The target was a protein from Ignavibacteriota annotated as containing a secretion system C-terminal sorting domain, and the sequence used may be just one domain of it.

Target sequence: MISVNSFALFQNYPNPFNPTTTIRFALPVESRVKINIYNSLGQLVETLADKDMKSGYHEISFNASRLASGVYFYKLNSGNFVETRKMLLMK

Starting antibody Fv, heavy and light variable domains: VH: EVQLVESGGGVVQPGGSLRLSCVASGFTIRNYIMNWVRQAPGKGLEWVAFVIVRINEKYYAESVRGRFTISRDDSKNTVFLQMDSLRPEDTAIYYCAKEGMDLDSQDPINALDHWGQGTLVTVSS VL: QSALTQPASVSGSPGQSITISCTGTSSNIGFNNGVSWYRQHPGEAPKAIIFDVSKRLSGISNRFSGSKFGNTASLTISGLQAEDEADYYCAADGMAELVLFGGGTKVTVL

Co-folded model of the target and the binder:
């Protein structure tokens, strides 16, 4: 495992996805992690994580089988680190 | 080499219609988001619409919603913008632009990485 | 009326650094990392120079750098050169309005 020096939120893969994608992120220290999914109107449609996680690289699977095709955002909050990325659901 | 060539601009009266075309070469539009962006004379850039080509999912700026329709023809590698109920404030150069979000890339380019040279639409009486 | 606010103009002397600001809201620049920058020379189509806040497009000089803090993104051009004289636009992904542009900044090299 490669040592992690900073927080990071990576682009989901696959993207576009159908209906499952993997969201990867990095924590330089043990941190509280919250990951929320928003639709194109800014409405929260799912919370993927809200828990303490150890330092290192992490992956979380997201299954969007119940959602309509289109543009979505995934947002990671961990202390002062807040990042959001766009993803494309293509059923 | 990626190229985008817009056509179909011209002079039209208010309330009229025009259909713009954007022919792509050097890539297959089906794997991308294709955009129209306009620029009024002496003004800045304004996003108009995009389509997620593979699934034909369309999004519009509020200023054009209900009047403009983005579409595509995968077999001709072409994107269209049907503009109805045109107003003088729609006068602009209309650019076709490609997002760099590529299915084969682990680090896709989230930007309009290629643009055409634009086609001029003038709406005046 | 652009959704993202940029200064109308910024000037600098050759070799100096300049910074162009782009201020939005918590619904766009403050919400996500989908910030990009475009350069437009007179009579030409725009060209992308920065994406995802700070990543340079292929072939773009490392004199161009991007950052953001809160609701404001910034483009910095170091080692200013005559060819940098152009209009510069920021763009951001946003909720409800999925693509937003700034009003543009004219950069003048003195």
């Amino acid at each position: 495992m490669i040592s992690v020096n900073s927080f990071a939120l990576f682009q989901n893969y696959p993207n576009p996805f159908n209906p499952t994608t993997t969201i990867r992120f990095a924590l330089p220290v043990e941190s509280r992690v919250k990951i929320n999914i928003y639709n194109s109107l800014g409405q929260l449609v799912e919370t993927l994580a809200d828990k303490d996680m150890k330092s290192g690289y992490h992956e979380i699977s997201f299954n969007a089988s119940r959602l309509a095709s289109g543009v979505y955002f995934y947002k990671l909050n961990s202390g002062n680190f807040v990042e959001t990325r766009k993803m494309l659901l293509m059923k | 080499e990626v190229q985008l060539v817009e056509s179909g601009g011209g002079v039209v009266q208010p309330g009229g219609s025009l259909r713009l075309s954007c022919v792509a070469s050097g890539f297959t539009i089906r794997n991308y988001i294709m955009n129209w962006v306009r620029q009024a004379p002496g003004k800045g850039l304004e996003w108009v619409a995009f389509v997620i080509v593979r699934i034909n999912e369309k999004y519009y700026a509020e200023s054009v919603r209900g009047r403009f329709t983005i579409s595509r023809d995968d077999s001709k590698n072409t994107v269209f913008l049907q503009m109805d109920s045109l107003r003088p404030e729609d006068t602009a150069i209309y650019y076709c632009a490609k997002e760099g979000m590529d299915l084969d890339s682990q680090d896709p380019i989230n930007a309009l990485d290629h643009w055409g040279q634009g086609t001029l639409v003038t709406v005046s009486s | 009326q652009s959704a993202l606010t940029q200064p109308a103009s910024v000037s600098g002397s050759p070799g100096q650094s300049i910074t162009i600001s782009c201020t939005g809201t918590s619904s766009n620049i403050g919400f996500n990392n989908g910030v990009s920058w475009y350069r437009q020379h007179p009579g030409e189509a725009p060209k992308a120079i920065i994406f995802d806040v700070s990543k340079r497009l292929s072939g773009i000089s490392n004199r161009f750098s991007g950052s953001k803090f809160g609701n404001t993104a910034s483009l910095t051009i170091s080692g200013l050169q005559a060819e940098d004289e152009a209009d510069y636009y920021c763009a951001a992904d946003g909720m409800a309005e999925l693509v937003l542009f700034g009003g543009g900044t004219k950069v003048t090299v003195l």

The site combined a strand surface, including Val71, Phe73 and most of the stretch from Val82 to Leu89, with loops bearing Tyr13, Asn15, Pro16, Ser40 and Met90. Numbering is sequential along each chain rather than by an antibody convention. Antibody residues are marked heavy or light, and all others are the target's.

All structures and outcomes here are a model's predictions, plausible but never measured. Each design was built on and compared with the best so far, called the reference, beginning with the starting antibody.

## Design 1: light 93

In a word, the prediction for light p.Asp93Gly was worse. Light Asp93, in CDR-L3, had formed a salt bridge with Lys86, and with glycine the complex could not be modelled reliably. Removing the side chain probably left that lysine without enough support.

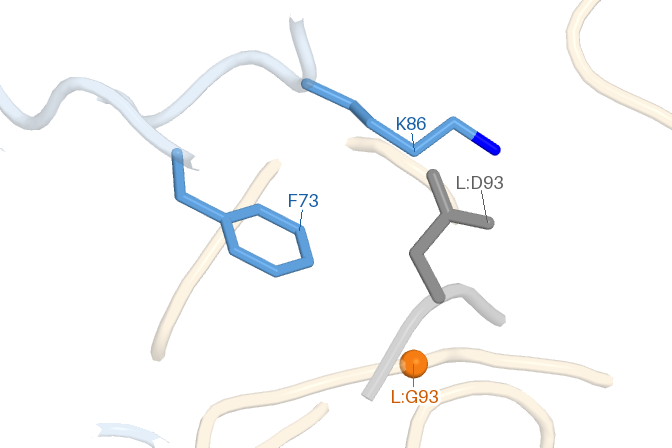
Light p.Asp93Gly beside Phe73 and Lys86, with the old side chain gray, the new one orange and target residues blue. Only one of the repeated predictions is pictured each time, with dashes for its possible hydrogen bonds; the discussion ignores those that don't recur across predictions.

## Design 2: heavy 59

Heavy p.Tyr59His gave a looser predicted binder than the reference. The CDR-H2 tyrosine had rested against Val71 and hydrogen-bonded to its backbone. No trustworthy pose emerged with histidine, which may be too short to do both jobs.

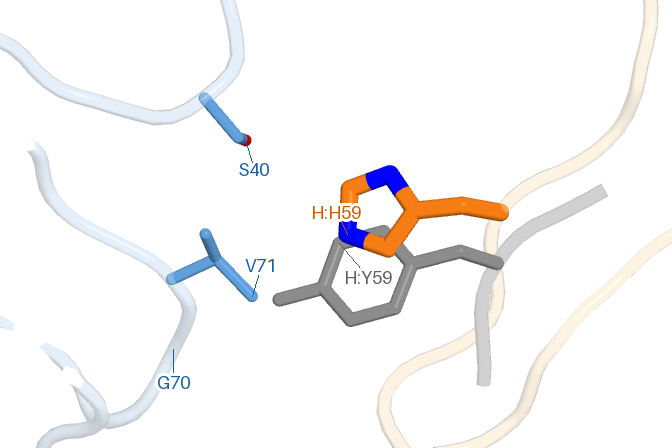
Heavy p.Tyr59His with Ser40, Gly70 and Val71.

## Design 3: light 33 and 94

With light p.Asn33Leu and p.Gly94Tyr together, predicted affinity was compromised. Light Asn33, in CDR-L1, had hydrogen-bonded to Glu83 and paired its backbone with that of Thr84, while light Gly94, in CDR-L3, only grazed Phe73. The new pose was uncertain. Leucine's lack of a polar side chain or tyrosine's bulk could have been responsible.

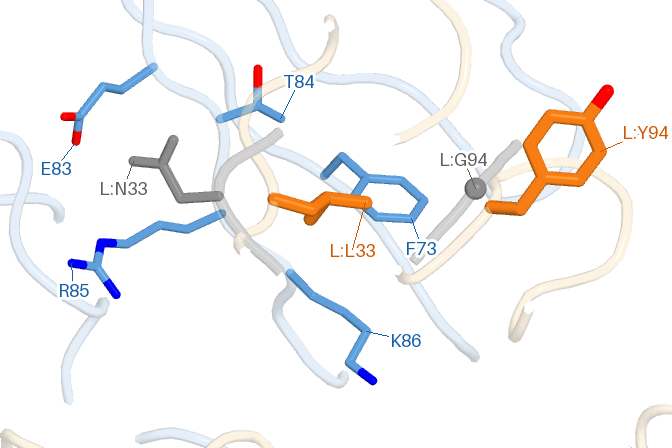
Light p.Asn33Leu and p.Gly94Tyr laid onto the earlier pose, with Phe73, Glu83, Thr84, Arg85 and Lys86.

## Design 4: heavy 57

All told, the heavy p.Glu57Lys design was predicted to bind more strongly, and it became the reference. The CDR-H2 glutamate had merely brushed Ser69 and Gly70, whereas lysine lay against Gly70. Its long aliphatic stem may have suited the exposed backbone there, and no salt bridge appeared to explain the gain.

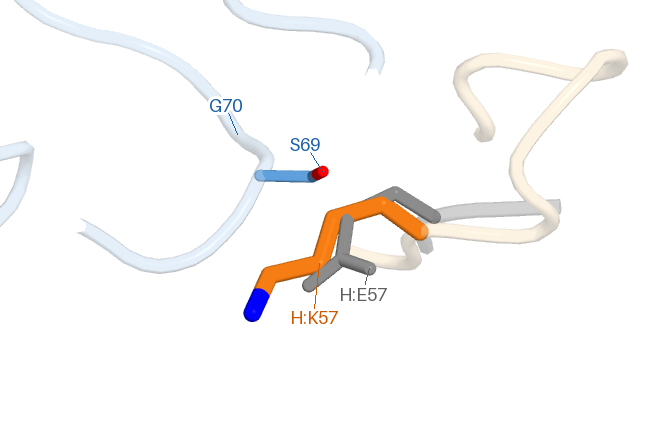
Heavy p.Glu57Lys with Ser69 and Gly70.

## Design 5: light 52 and 98

The computed verdict on light p.Asp52Asn with p.Leu98Val was destabilizing for binding. Light Asp52, in CDR-L2, had initially formed a salt bridge with Arg85 but made no consistent contact in this reference. Light Leu98, in CDR-L3, had sat against Ser40 and Phe73. The shorter valine may have fallen short of them, but the pose was unreliable and neither change was tested alone.

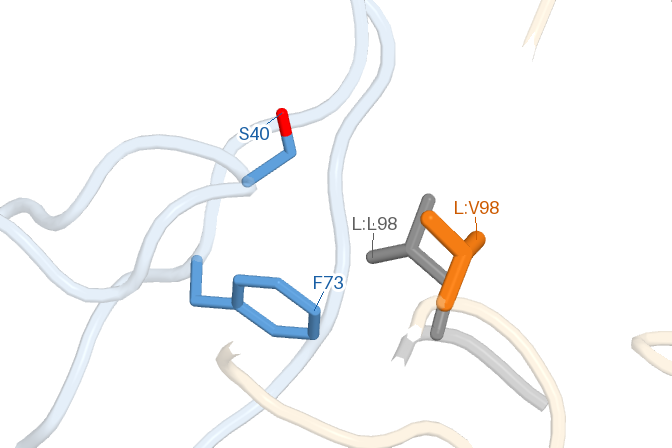
Light p.Leu98Val with Ser40 and Phe73.

## Design 6: heavy 50

Summed up in a word, heavy p.Phe50Trp was computed to be worse. Both rings reached Val71 from CDR-H2, but with tryptophan, heavy Tyr59 lost its packing and hydrogen bond there, and light Leu98 left Ser40. Light Glu97 gained a hydrogen bond to Ser40, apparently too little compensation. The larger ring probably displaced useful neighbours.

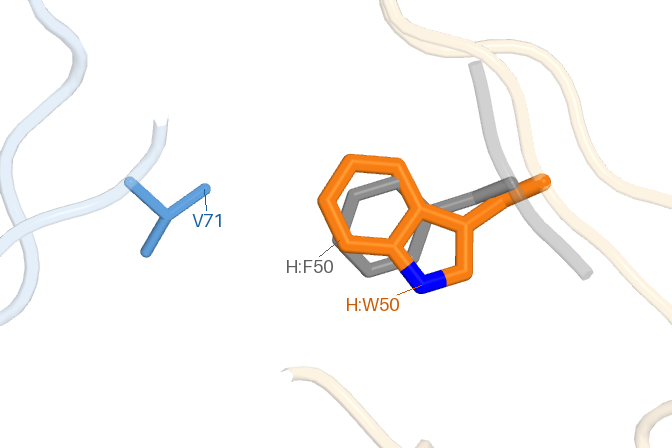
Heavy p.Phe50Trp with Val71.

## Design 7: heavy 59

Heavy p.Tyr59Trp produced a far looser predicted binder than the reference. The tyrosine's hold on Val71 gave way to a complex with no dependable pose. Since both a smaller and a larger ring fared worse, the position seemed to need tyrosine's particular shape and hydroxyl placement.

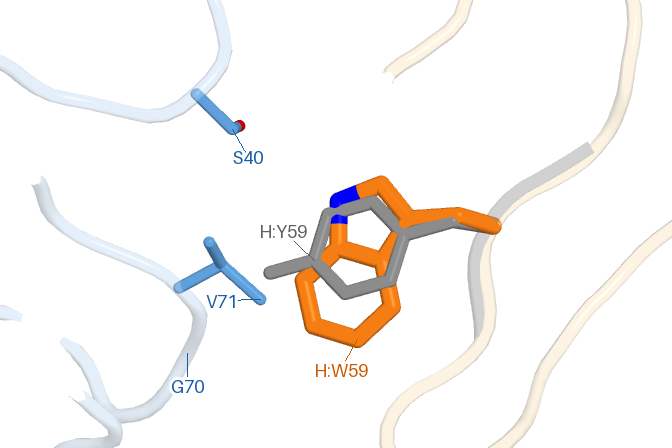
Heavy p.Tyr59Trp laid onto the earlier pose, with Ser40, Gly70 and Val71.

## Design 8: heavy 101

For heavy p.Met101His, predicted affinity was greatly improved, and the change was carried forward. The CDR-H3 methionine had touched Asn15 and Leu88, while histidine settled against Pro16. Heavy Gln106 also reached Pro14, and light Phe31 gained a backbone-to-backbone hydrogen bond with Thr84. A compact polar ring may suit this loop, where it can both lie against proline and hydrogen-bond, as it did to the Asn15 backbone in later models.

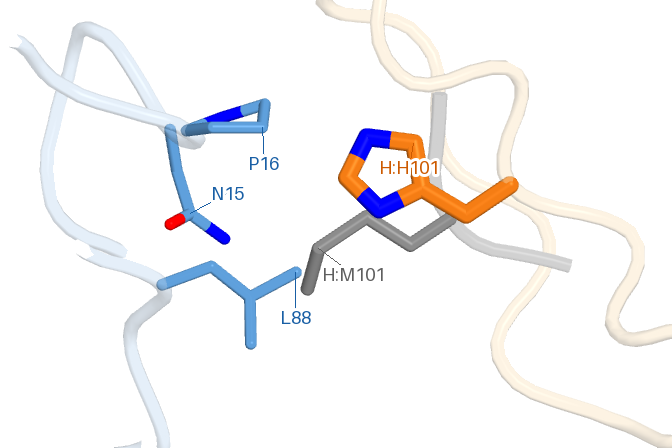
Heavy p.Met101His with Asn15, Pro16 and Leu88.

## Design 9: light 93

On balance, the light p.Asp93Trp design was expected to bind more strongly, making it the new reference. Tryptophan gave up the salt bridge to Lys86 but spread across Phe73, Thr84, Arg85 and Lys86. Light Phe31 gained Val82 while losing Phe73 and a hydrogen bond to Thr84. Alongside the glycine result, this suggested that the position needed a side chain engaging Lys86, and that broad packing could replace charge.

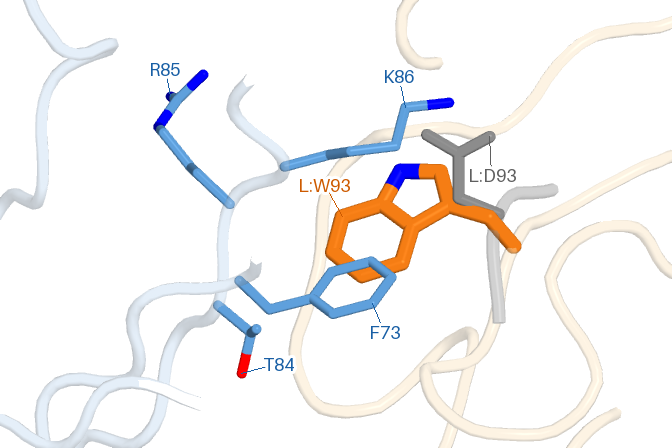
Light p.Asp93Trp with Phe73, Thr84, Arg85 and Lys86.

## Design 10: heavy 103

Heavy p.Leu103Ala was judged strongly destabilizing for binding in the model. The CDR-H3 leucine had lain against Pro16 and Met90, while alanine made no lasting contact. Other contacts shifted, with heavy Lys57 leaving Gly70 and heavy Glu99 regaining a salt bridge to Lys86. Uncovering the hydrophobic patch was the likeliest cost.

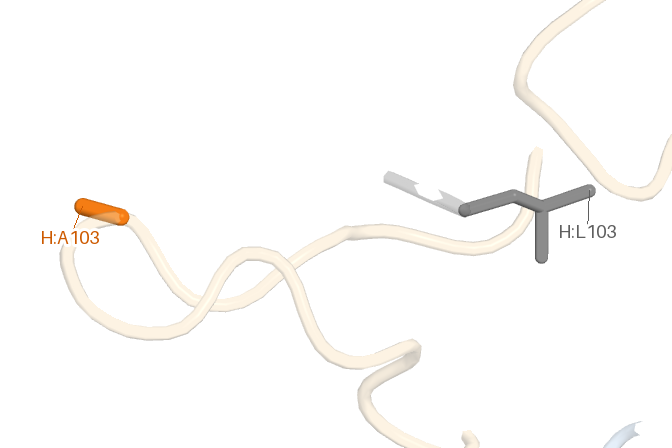
Heavy p.Leu103Ala, with the old binder laid onto the new pose and no target residue near enough to draw.

## Design 11: light 31

The one-word prediction for light p.Phe31Gln was better, and the change was kept. In CDR-L1, glutamine preserved the packing against Val82 and the backbone pairing with Thr84, but no longer packed against Thr84, and heavy Ile52 lost Met90. These contacts did not explain the gain. A later model showed the glutamine hydrogen-bonding to Lys75, so a polar group may suit this spot.

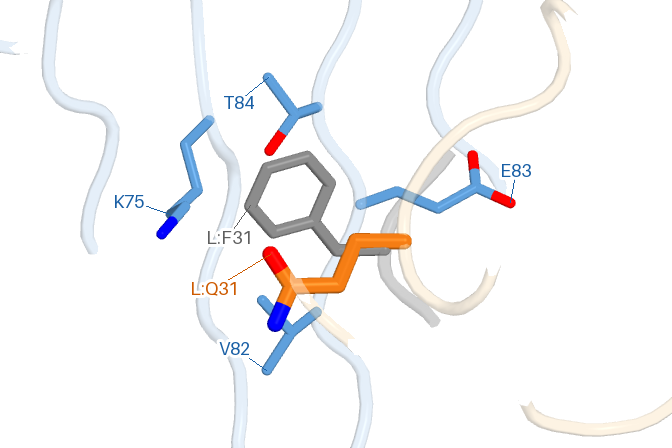
Light p.Phe31Gln with Lys75, Val82, Glu83 and Thr84.

## Design 12: heavy 108

Heavy p.Pro108Gln gave a binder predicted to be about as tight as the reference, which stayed in place. The CDR-H3 proline had no persistent contact, while glutamine hydrogen-bonded to Asn15, and light Met95 reached Thr84. A new hydrogen bond can add little when it merely replaces bonds to water, as may have happened here.

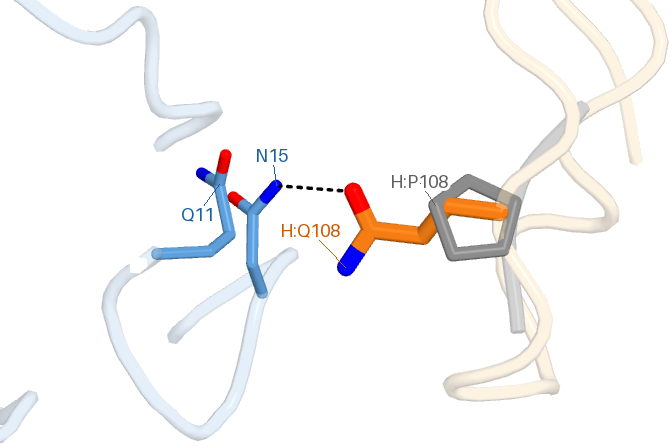
Heavy p.Pro108Gln with Gln11 and Asn15.

## Design 13: heavy 103 and light 94

With heavy p.Leu103Phe and light p.Gly94Val, predicted affinity improved, and both were carried forward. Phenylalanine kept Pro16 and Met90 and added Leu88, whereas valine, like glycine, only skimmed Phe73. Heavy Ile33 gained Leu88, heavy Ile52 exchanged Leu88 for Gly70 and Met90, and light Trp93 lost Phe73 and Thr84. Fuller hydrophobic coverage would fit the alanine result, but neither change could be credited alone.

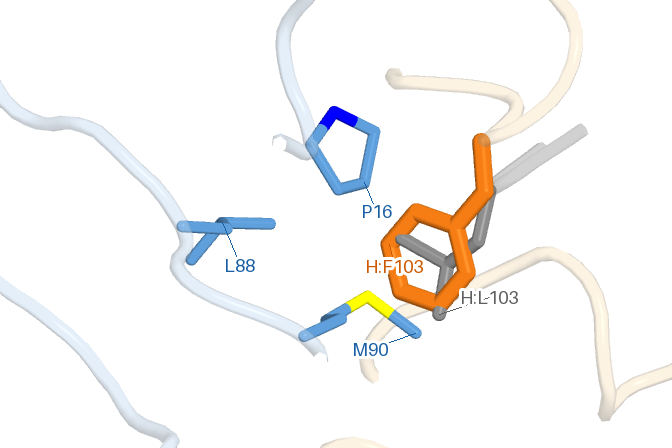
Heavy p.Leu103Phe with Pro16, Leu88 and Met90.

## Design 14: light 52

Overall, the light p.Asp52Trp design was predicted to bind more weakly. Tryptophan leaned on Arg85, which aspartate had hardly reached. Light Asn33 gained a hydrogen bond to Glu83 but lost its Arg85 packing and backbone pairing with Thr84, and heavy His101 lost its bond to the Asn15 backbone. The ring seemed to win its contact at the expense of better ones.

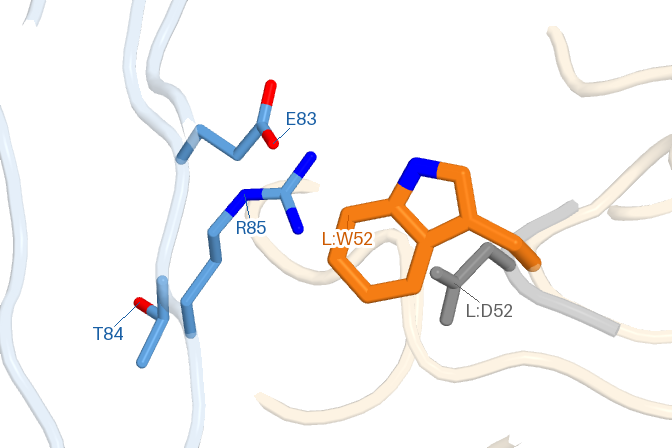
Light p.Asp52Trp with Glu83, Thr84 and Arg85.

## Design 15: heavy 106

The computed verdict on heavy p.Gln106Tyr was roughly neutral for binding, and the reference stood. Both side chains rested against Tyr13 from CDR-H3, so the aromatic ring apparently offered nothing that glutamine lacked.

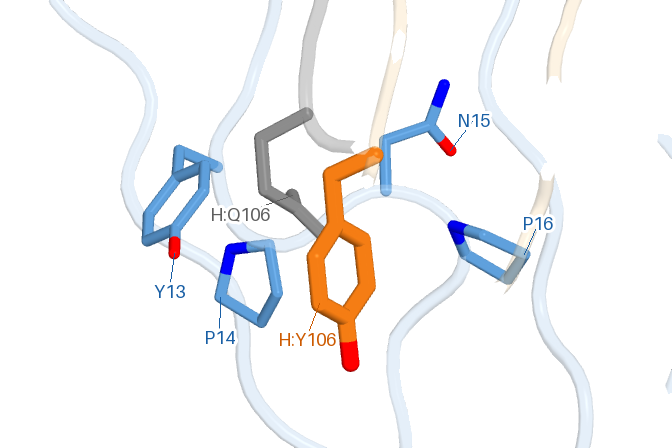
Heavy p.Gln106Tyr with Tyr13, Pro14, Asn15 and Pro16.

## Design 16: heavy 33

In a word, heavy p.Ile33Val was predicted to be neutral, and it was not kept. The CDR-H1 isoleucine had packed against Leu88, which valine scarcely reached. That contact may have mattered little because heavy Phe103 also covered Leu88.

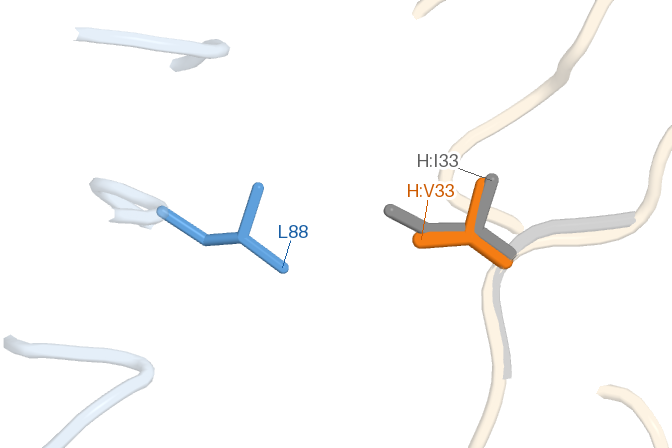
Heavy p.Ile33Val with Leu88.

## What the predictions favored

The best overall was design 13, with a confidently modelled interface and far better predicted binding than the start. It carried heavy p.Glu57Lys, p.Met101His and p.Leu103Phe, and light p.Phe31Gln, p.Asp93Trp and p.Gly94Val.

Final sequence: VH: EVQLVESGGGVVQPGGSLRLSCVASGFTIRNYIMNWVRQAPGKGLEWVAFVIVRINKKYYAESVRGRFTISRDDSKNTVFLQMDSLRPEDTAIYYCAKEGHDFDSQDPINALDHWGQGTLVTVSS VL: QSALTQPASVSGSPGQSITISCTGTSSNIGQNNGVSWYRQHPGEAPKAIIFDVSKRLSGISNRFSGSKFGNTASLTISGLQAEDEADYYCAAWVMAELVLFGGGTKVTVL

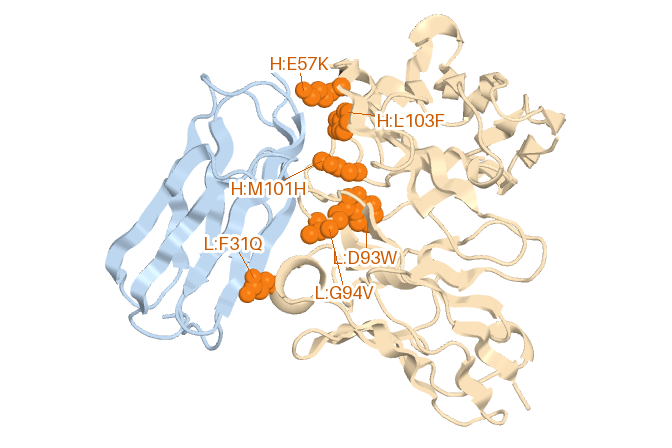
The whole final complex, with the target pale blue, the binder pale orange and side chains that differ from the start as orange spheres.

On the heavy chain, the predictions favored a large hydrophobic side chain at 103 over Pro16, Leu88 and Met90, and histidine at 101 beside Asn15 and Pro16. They favored keeping heavy Tyr59 and Phe50 against Val71. Lysine was preferred to glutamate at heavy 57, although its Gly70 contact did not persist. Heavy 33, 106 and 108 tolerated the changes tried without benefit.

On the light chain, they favored tryptophan at 93 against Lys86, which also formed a salt bridge with heavy Glu99, and glutamine at 31 near Lys75 and Val82. Light Gln31 and Asn33 paired with the Thr84 backbone, and light Leu98 covered Ser40 and Phe73, though the case for keeping light Asn33 and Leu98 rested on paired changes.

The changes to avoid, by these predictions, were stripping the side chain from light 93 or heavy 103, exchanging heavy Tyr59 for histidine or tryptophan, and placing tryptophan at heavy 50 or light 52, where added bulk appeared to disrupt existing backbone hydrogen bonds.